# Editing a minibinder against an Enterobacter protein tyrosine phosphatase

The starting design is a 90-residue minibinder modelled against a protein tyrosine phosphatase from Enterobacter. Structures and outcomes here are all computed, and every statement about binding rests on a predicted interface score, not a measurement.

Target: MFRRILVICTGNICRSPAGERLLRRALPGVVVDSAGTLGITGYPADRMMQAVCEAGGISLDGHLSRPVTPSLMRVYDLLLAMEQSHISHLTALAPEARGKILLFSHWSENVSHKNINDPYGQNRQAFEQVFFQLEQAARAWAQHLRG

Starting design: MKEEEEKRLKFIRENAERLLRLIAEAEEKAKKSPNYKKFKRKSKKITRKIKKELERLKEADPEERIYRYFKLLRKMSRFLFGDDFKEILQ

The predicted pose of the binder on its target:
Amino acid sequence: MFRRILVICTGNICRSPAGERLLRRALPGVVVDSAGTLGITGYPADRMMQAVCEAGGISLDGHLSRPVTPSLMRVYDLLLAMEQSHISHLTALAPEARGKILLFSHWSENVSHKNINDPYGQNRQAFEQVFFQLEQAARAWAQHLRG
Amino acid sequence: MKEEEEKRLKFIRENAERLLRLIAEAEEKAKKSPNYKKFKRKSKKITRKIKKELERLKEADPEERIYRYFKLLRKMSRFLFGDDFKEILQ
Repeated sequence: MFRRILVICTGNICRSPAGERLLRRALPGVVVDSAGTLGITGYPADRMMQAVCEAGGISLDGHLSRPVTPSLMRVYDLLLAMEQSHISHLTALAPEARGKILLFSHWSENVSHKNINDPYGQNRQAFEQVFFQLEQAARAWAQHLRG
Repeated sequence: MKEEEEKRLKFIRENAERLLRLIAEAEEKAKKSPNYKKFKRKSKKITRKIKKELERLKEADPEERIYRYFKLLRKMSRFLFGDDFKEILQ
């Protein structure tokens, strides 16, 4: 059904690289990439996020940050953002894409807030919490798309 | 390497300038809004913080520079695309 998914956060160094790799693992055969609403080009994934992902069996090797553009958004069938403010930014950037923008946590259950908050500048426990949220959300997407 | 850190500093400056341009564009849209005074006041505060953080980036070690930049990105994203001014930007 979906063939190409773009995962989006602000900087494209913590949440969206991890979400990209987790979702790619959960959806064999689907192209999953990532970008940032205000990302700088060419910056590697955050070292703490790398460490937390490695401990959870996910490599962020080879990731380089990049900004999202309208042309990039057109390439993907589904855009998954970490926070409501990202959806607002993406909608302003390319209004025609509104119908394919959802939260990464869209199918997650038992959460009072569906935003996945930025762990940057916080301790390892904050990064581990974000990793858990991303992993649960990626699994929920796989369950939803497969039935 | 010193060369890689100079490249990162250049990227940080260029992105900060892009963010300032985005604020200026949003301010132009806001001039027609009844919320203009509130928007302009907050825009002024954010602009000062960006300029202050750019000065601090000259003196910070490499890890501190990246930390400060991404914290600034979070504040900017919430200012530009949060609920307070969404009627101006959307």

The binder makes most of its contacts through helix 3. Its I66, Y67, Y69, F70 and L73 lie against target loops bearing L38, I40, Y43 and Y120, while F81 rests on the target helix around H89. Binder R74 and R78 form salt bridges with target D118 and E83. From helix 1, R8 and L19 reach target Y43 and L38.

## 1. F70I

Binder F70, on helix 3, packs against target G11, I13, I40, Y43 and Y120. The isoleucine mutant is inferior to the starting design by the score and cannot be placed reliably. A shorter, branched side chain probably cannot span these loops as the ring does.

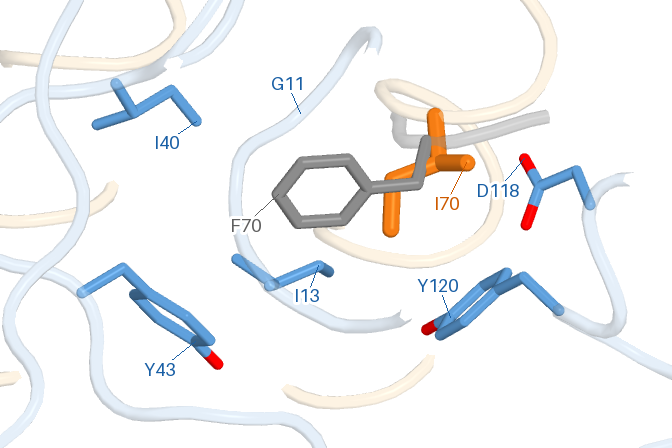
F70I near target I13, I40, Y43 and Y120, with the old side chain gray, the new one orange and target residues blue. Dashes in these pictures mark polar contacts in a single prediction; the discussion ignores those that don't recur across predictions.

## 2. F81H

Further along helix 3, F81 rests on target S85, S88 and H89. With histidine there, predicted affinity decreases. The binder's placement is uncertain, so it is only a guess that the smaller, more polar ring covers this surface less well.

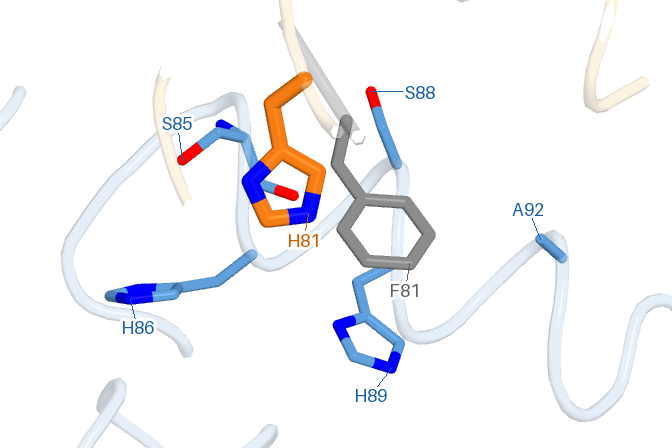
F81H laid onto the earlier pose, near target S85, S88 and H89.

## 3. Y69D

Y69, also on helix 3, lies against target I40. Aspartate is predicted to destabilize the complex, and no dependable pose emerges. A short, charged group is plausibly a poor partner for a hydrophobic isoleucine. The starting design stays in place.

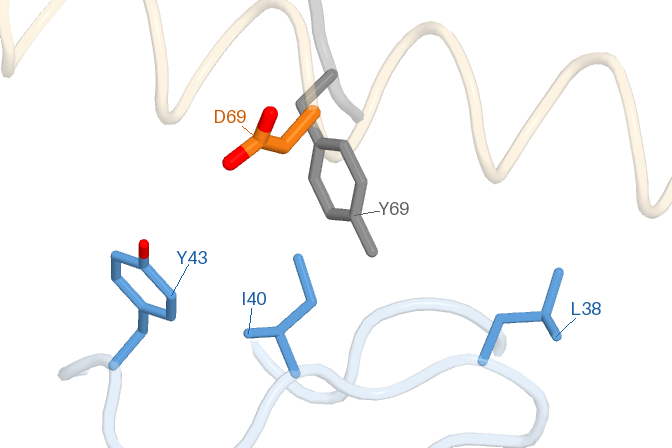
Y69D beside target L38, I40 and Y43.

## 4. I66K and L89F

I66 on helix 3 packs against target Y43, while the binder's loop residue L89 has no lasting contact. The double mutant is level with the starting design by the score, and neither edit is kept. K66 forms a salt bridge with target D46, and F89 grazes target A92. The binder's Y67 loses target G121 and its R78 loses E83, so gains and losses may cancel.

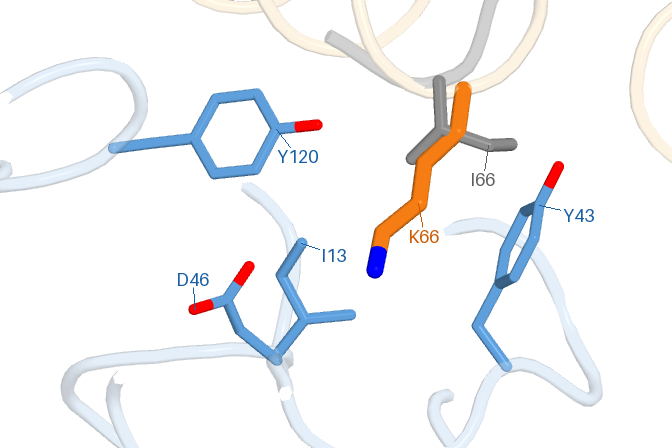
I66K among target I13, Y43, D46 and Y120.

## 5. F11L

Binder F11, on helix 1, only brushes target I40. Leucine outperforms it in silico by a wide margin, making this mutant the best design so far. L11 lightly touches target I40, T41 and G42, and binder M76 now packs against L38, though F70 loses target G11. These modest changes hardly explain so large a gain, but a smaller side chain may let the helices settle more comfortably against the loop.

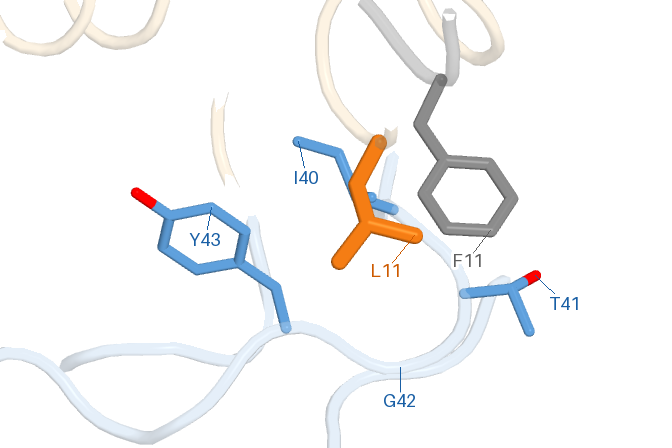
F11L beside target I40, T41, G42 and Y43.

## 6. L11R

Arginine now replaces the leucine that skims target I40, T41 and G42. Predicted affinity is lower than for the best design so far. R11 packs against I40, but binder F70 loses I40 and Y43 while regaining target G11, and M76 loses L38. The long, charged side chain may disturb the packing of helix 3.

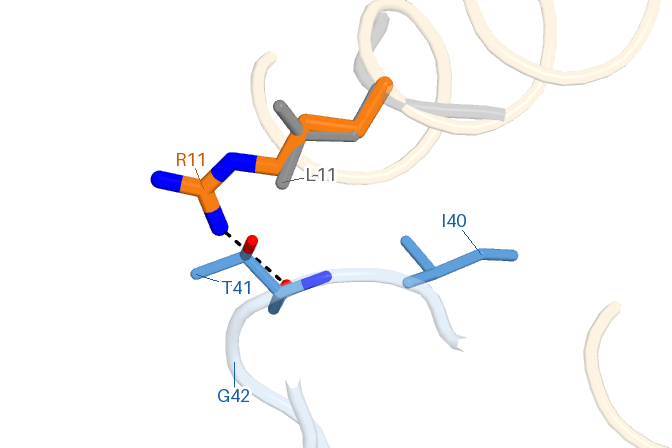
L11R near target I40, T41 and G42, with the old binder laid onto the new pose.

## 7. L11F and K71M

This mutant restores phenylalanine where L11 skims target I40, T41 and G42, and changes helix 3's K71, which lies against target Y120. It underperforms in silico. F11 packs against I40 and M71 retains Y120, while binder Y67 loses G121. Reversing the earlier leucine edit could account for the decline, so methionine's own effect is unknown.

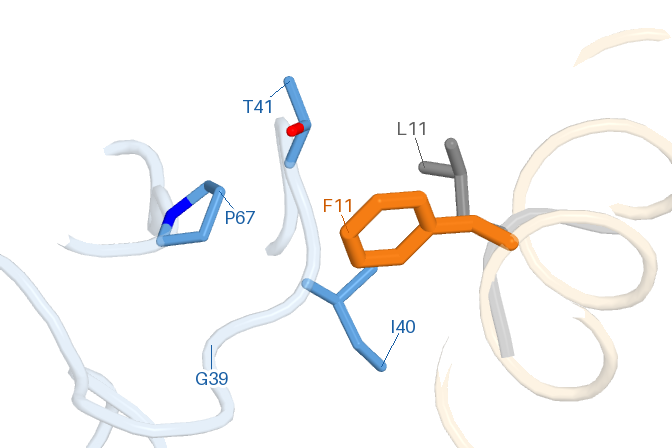
L11F near target G39, I40 and T41, with the old binder laid onto the new pose.

## 8. K71V

Here the lysine against target Y120 changes alone. Predicted affinity decreases. V71 makes no persistent contact, and binder F70 loses I40, although N15 gains a hydrogen bond to the target's L38 backbone. Valine is probably too short to reach the tyrosine ring, as both lysine and methionine can.

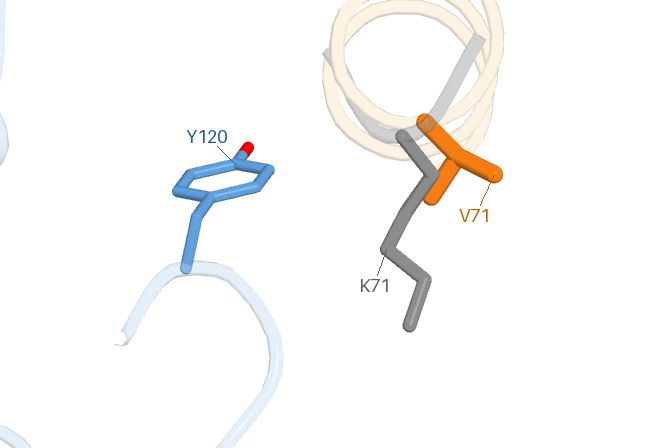
K71V beside target Y120.

## 9. F70Y

In the best design so far, which still carries only F11L, F70 touches target I13, I40, Y43 and Y120. Adding a hydroxyl leaves predicted affinity about unchanged, and the edit is not kept. Y70 retains I13 and Y120 and hydrogen-bonds to D118, but gives up I40 and Y43. This looks like an even trade of packing for polar contact.

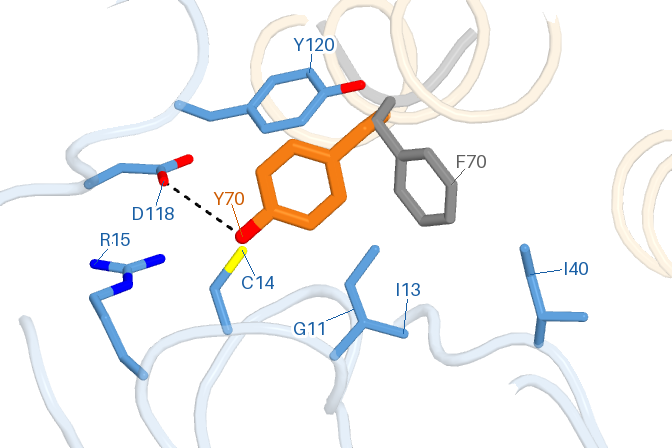
F70Y among target I13, I40, D118 and Y120.

## 10. F81Q

Binder F81 currently packs against target S88 and H89. The glutamine mutant is comparable by the score, so phenylalanine stays. The pose shifts, Q81 hydrogen-bonds to target E83 and N117, and binder R74 loses its salt bridge with D118. New polar partners may compensate for the missing ring.

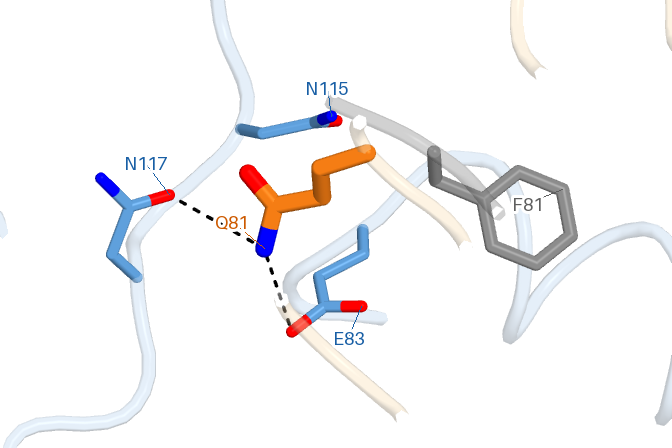
F81Q near target E83, N115 and N117, with the old binder laid onto the new pose.

## 11. L73F

L73, in helix 3, makes only glancing contact with target T10 and L38. Phenylalanine is predicted to destabilize the complex severely. F73 packs against L38, but the binder shifts: its N15 and F70 lose I40, and Y67 loses G121. Despite new contacts from binder R8 and I66, the ring seems too bulky for the original arrangement.

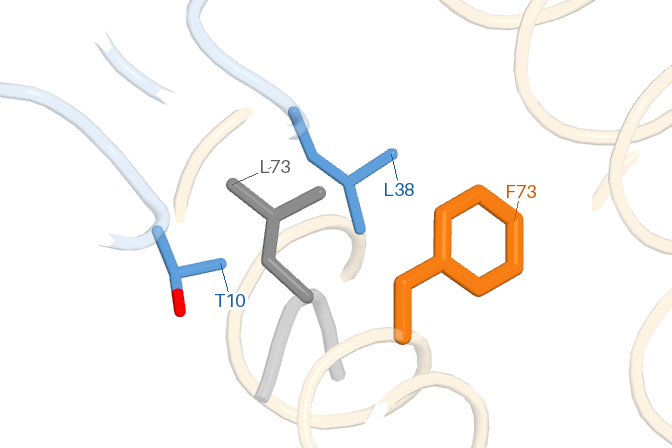
L73F beside target T10 and L38.

## 12. F81I

Isoleucine takes the place of the ring lying on target S88 and H89. The mutant is inferior by the score. I81 keeps H89 but loses S88, apparently covering less surface without the hydrogen bonds that glutamine finds.

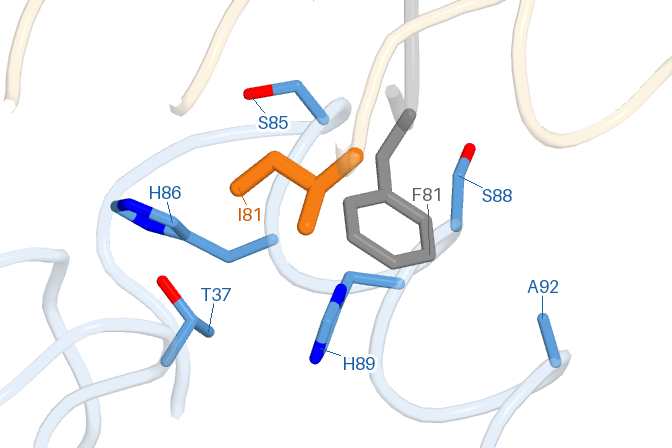
F81I near target S85, S88, H89 and A92.

## 13. S77W

The small S77 on helix 3 lightly touches target T10, T37, L38, S85 and H86. With tryptophan, predicted affinity is much lower, and the binder has no trustworthy placement. The rigid double ring probably does not fit among these neighbors.

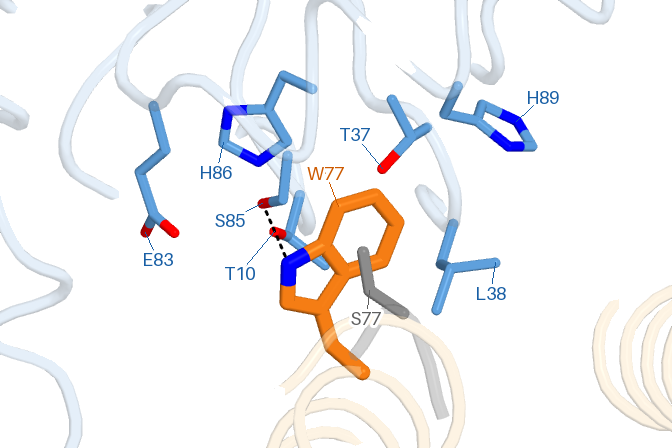
S77W among target T10, T37, L38, S85 and H86.

## 14. S77Q

Glutamine replaces the same serine, with its faint contacts to target T10, T37, L38, S85 and H86. Predicted affinity increases, and the best design so far now carries F11L and S77Q. Q77 hydrogen-bonds to target T37, H89 and the S85 backbone, and packs against H86. Binder N15 also gains a hydrogen bond to the L38 backbone. A flexible amide, able to donate and accept hydrogen bonds, seems to reach polar groups that serine is too short to use.

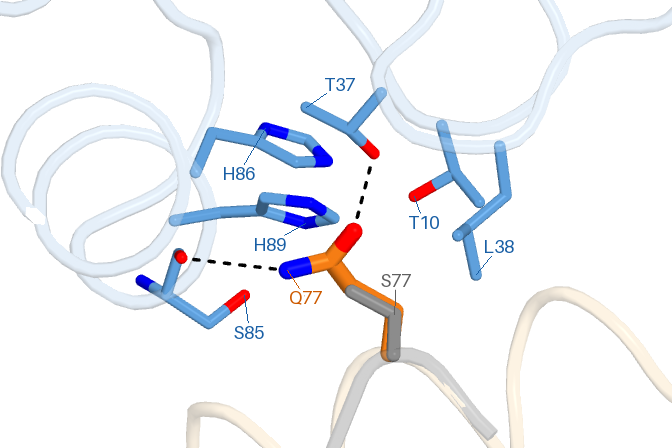
S77Q among target T37, S85, H86 and H89.

## 15. N15V

On helix 1, N15 hydrogen-bonds to the target's L38 backbone and packs against I40. The valine mutant underperforms the best design so far in silico. V15 keeps I40, but its side chain cannot hydrogen-bond, which likely contributes. Binder R8 also loses target P44, and R74 loses its salt bridge with D118.

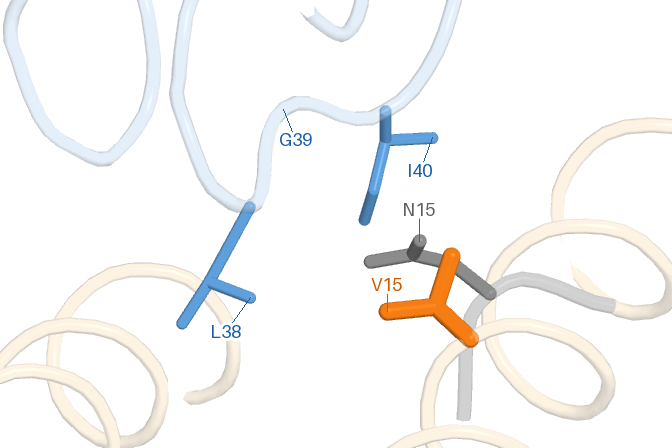
N15V beside target L38, G39 and I40.

## 16. I66T and Q90H

Binder I66 packs against target Y43, and the terminal Q90 touches and hydrogen-bonds to target S88. Together the edits are predicted to stabilize the complex greatly, and both enter the best design so far. T66 still packs against Y43, while H90 has no stable contact. Binder R8 and R18 gain hydrogen bonds to the backbones of target G42 and T37, and Q77 gains one to the S85 side chain. R8 loses P44, and the R74 salt bridge disappears. Better overall seating may explain the gain, but neither edit can be credited alone.

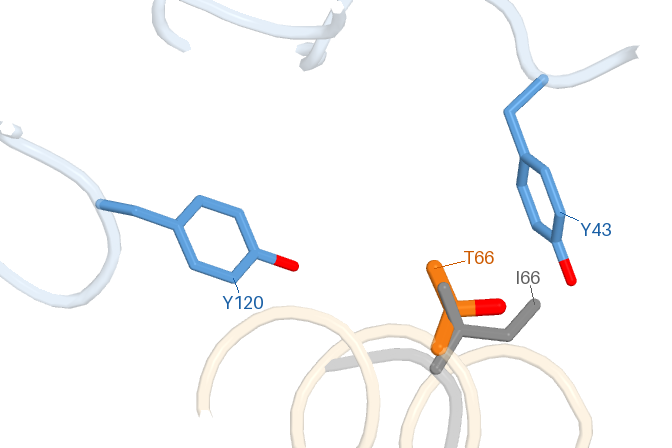
I66T beside target Y43 and Y120.

## 17. Y67V and G82N

Y67 on helix 3 covers target Y120 and G121, while the binder's loop residue G82 grazes target S85. Predicted affinity falls sharply, and both edits are dropped. V67 keeps only Y120, and N82 finds no regular partner. Binder R8, N15 and R18 lose their hydrogen bonds to the target backbone, although the R74 salt bridge returns. Losing either the ring's reach or glycine's flexibility could unseat the binder.

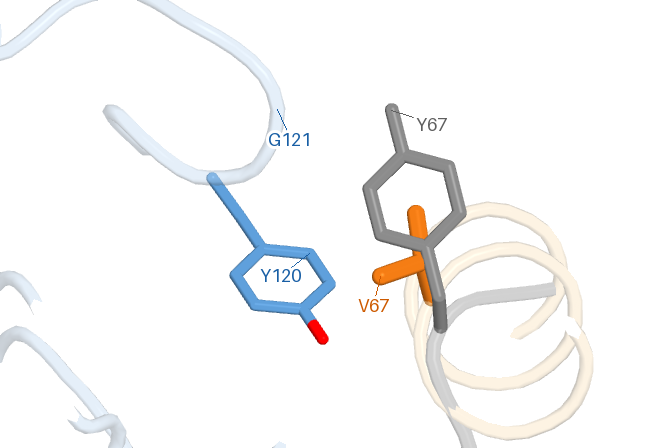
Y67V beside target Y120 and G121.

## What this target wants from a binder

The best design overall is mutant 16, carrying F11L, I66T, S77Q and Q90H. It is far superior to the starting design by the score, and its interface is predicted with confidence.

Final design: MKEEEEKRLKLIRENAERLLRLIAEAEEKAKKSPNYKKFKRKSKKITRKIKKELERLKEADPEERTYRYFKLLRKMQRFLFGDDFKEILH

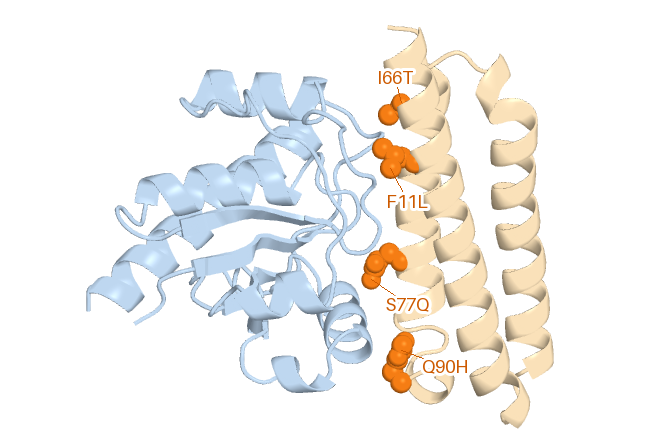
The whole final complex, with the target pale blue, the binder pale orange and side chains that differ from the start as orange spheres.

The predictions favor aromatic packing along binder helix 3. Position 70 suits phenylalanine or tyrosine among target I13, Y120 and their neighbors. Y69 covers target I40, and Y67 lies over Y120 and G121, though the latter is never changed alone. Position 71 appears to need a side chain long enough to reach Y120. At 81, phenylalanine packs against target S88 and H89, and glutamine does about as well in a shifted pose.

They also favor well-placed hydrogen bonds. Glutamine at binder position 77 engages target T37, S85 and H89, while helix 1's R8, N15 and R18 bind the backbone of the target loop from T37 to G42. Leucine is the preferred residue tried at binder position 11, beside that loop. T66 and H90 are supported only as a pair. The salt bridge from binder R74 to target D118 seems dispensable, since the final design lacks it.

The predictions argue against extra bulk at binder positions 11 and 73, tryptophan at 77, aspartate at 69, histidine at 81, and short, branched replacements at 15, 70, 71 and 81. A light contact does not necessarily mean there is room for a ring, and a new contact needs weighing against those it displaces.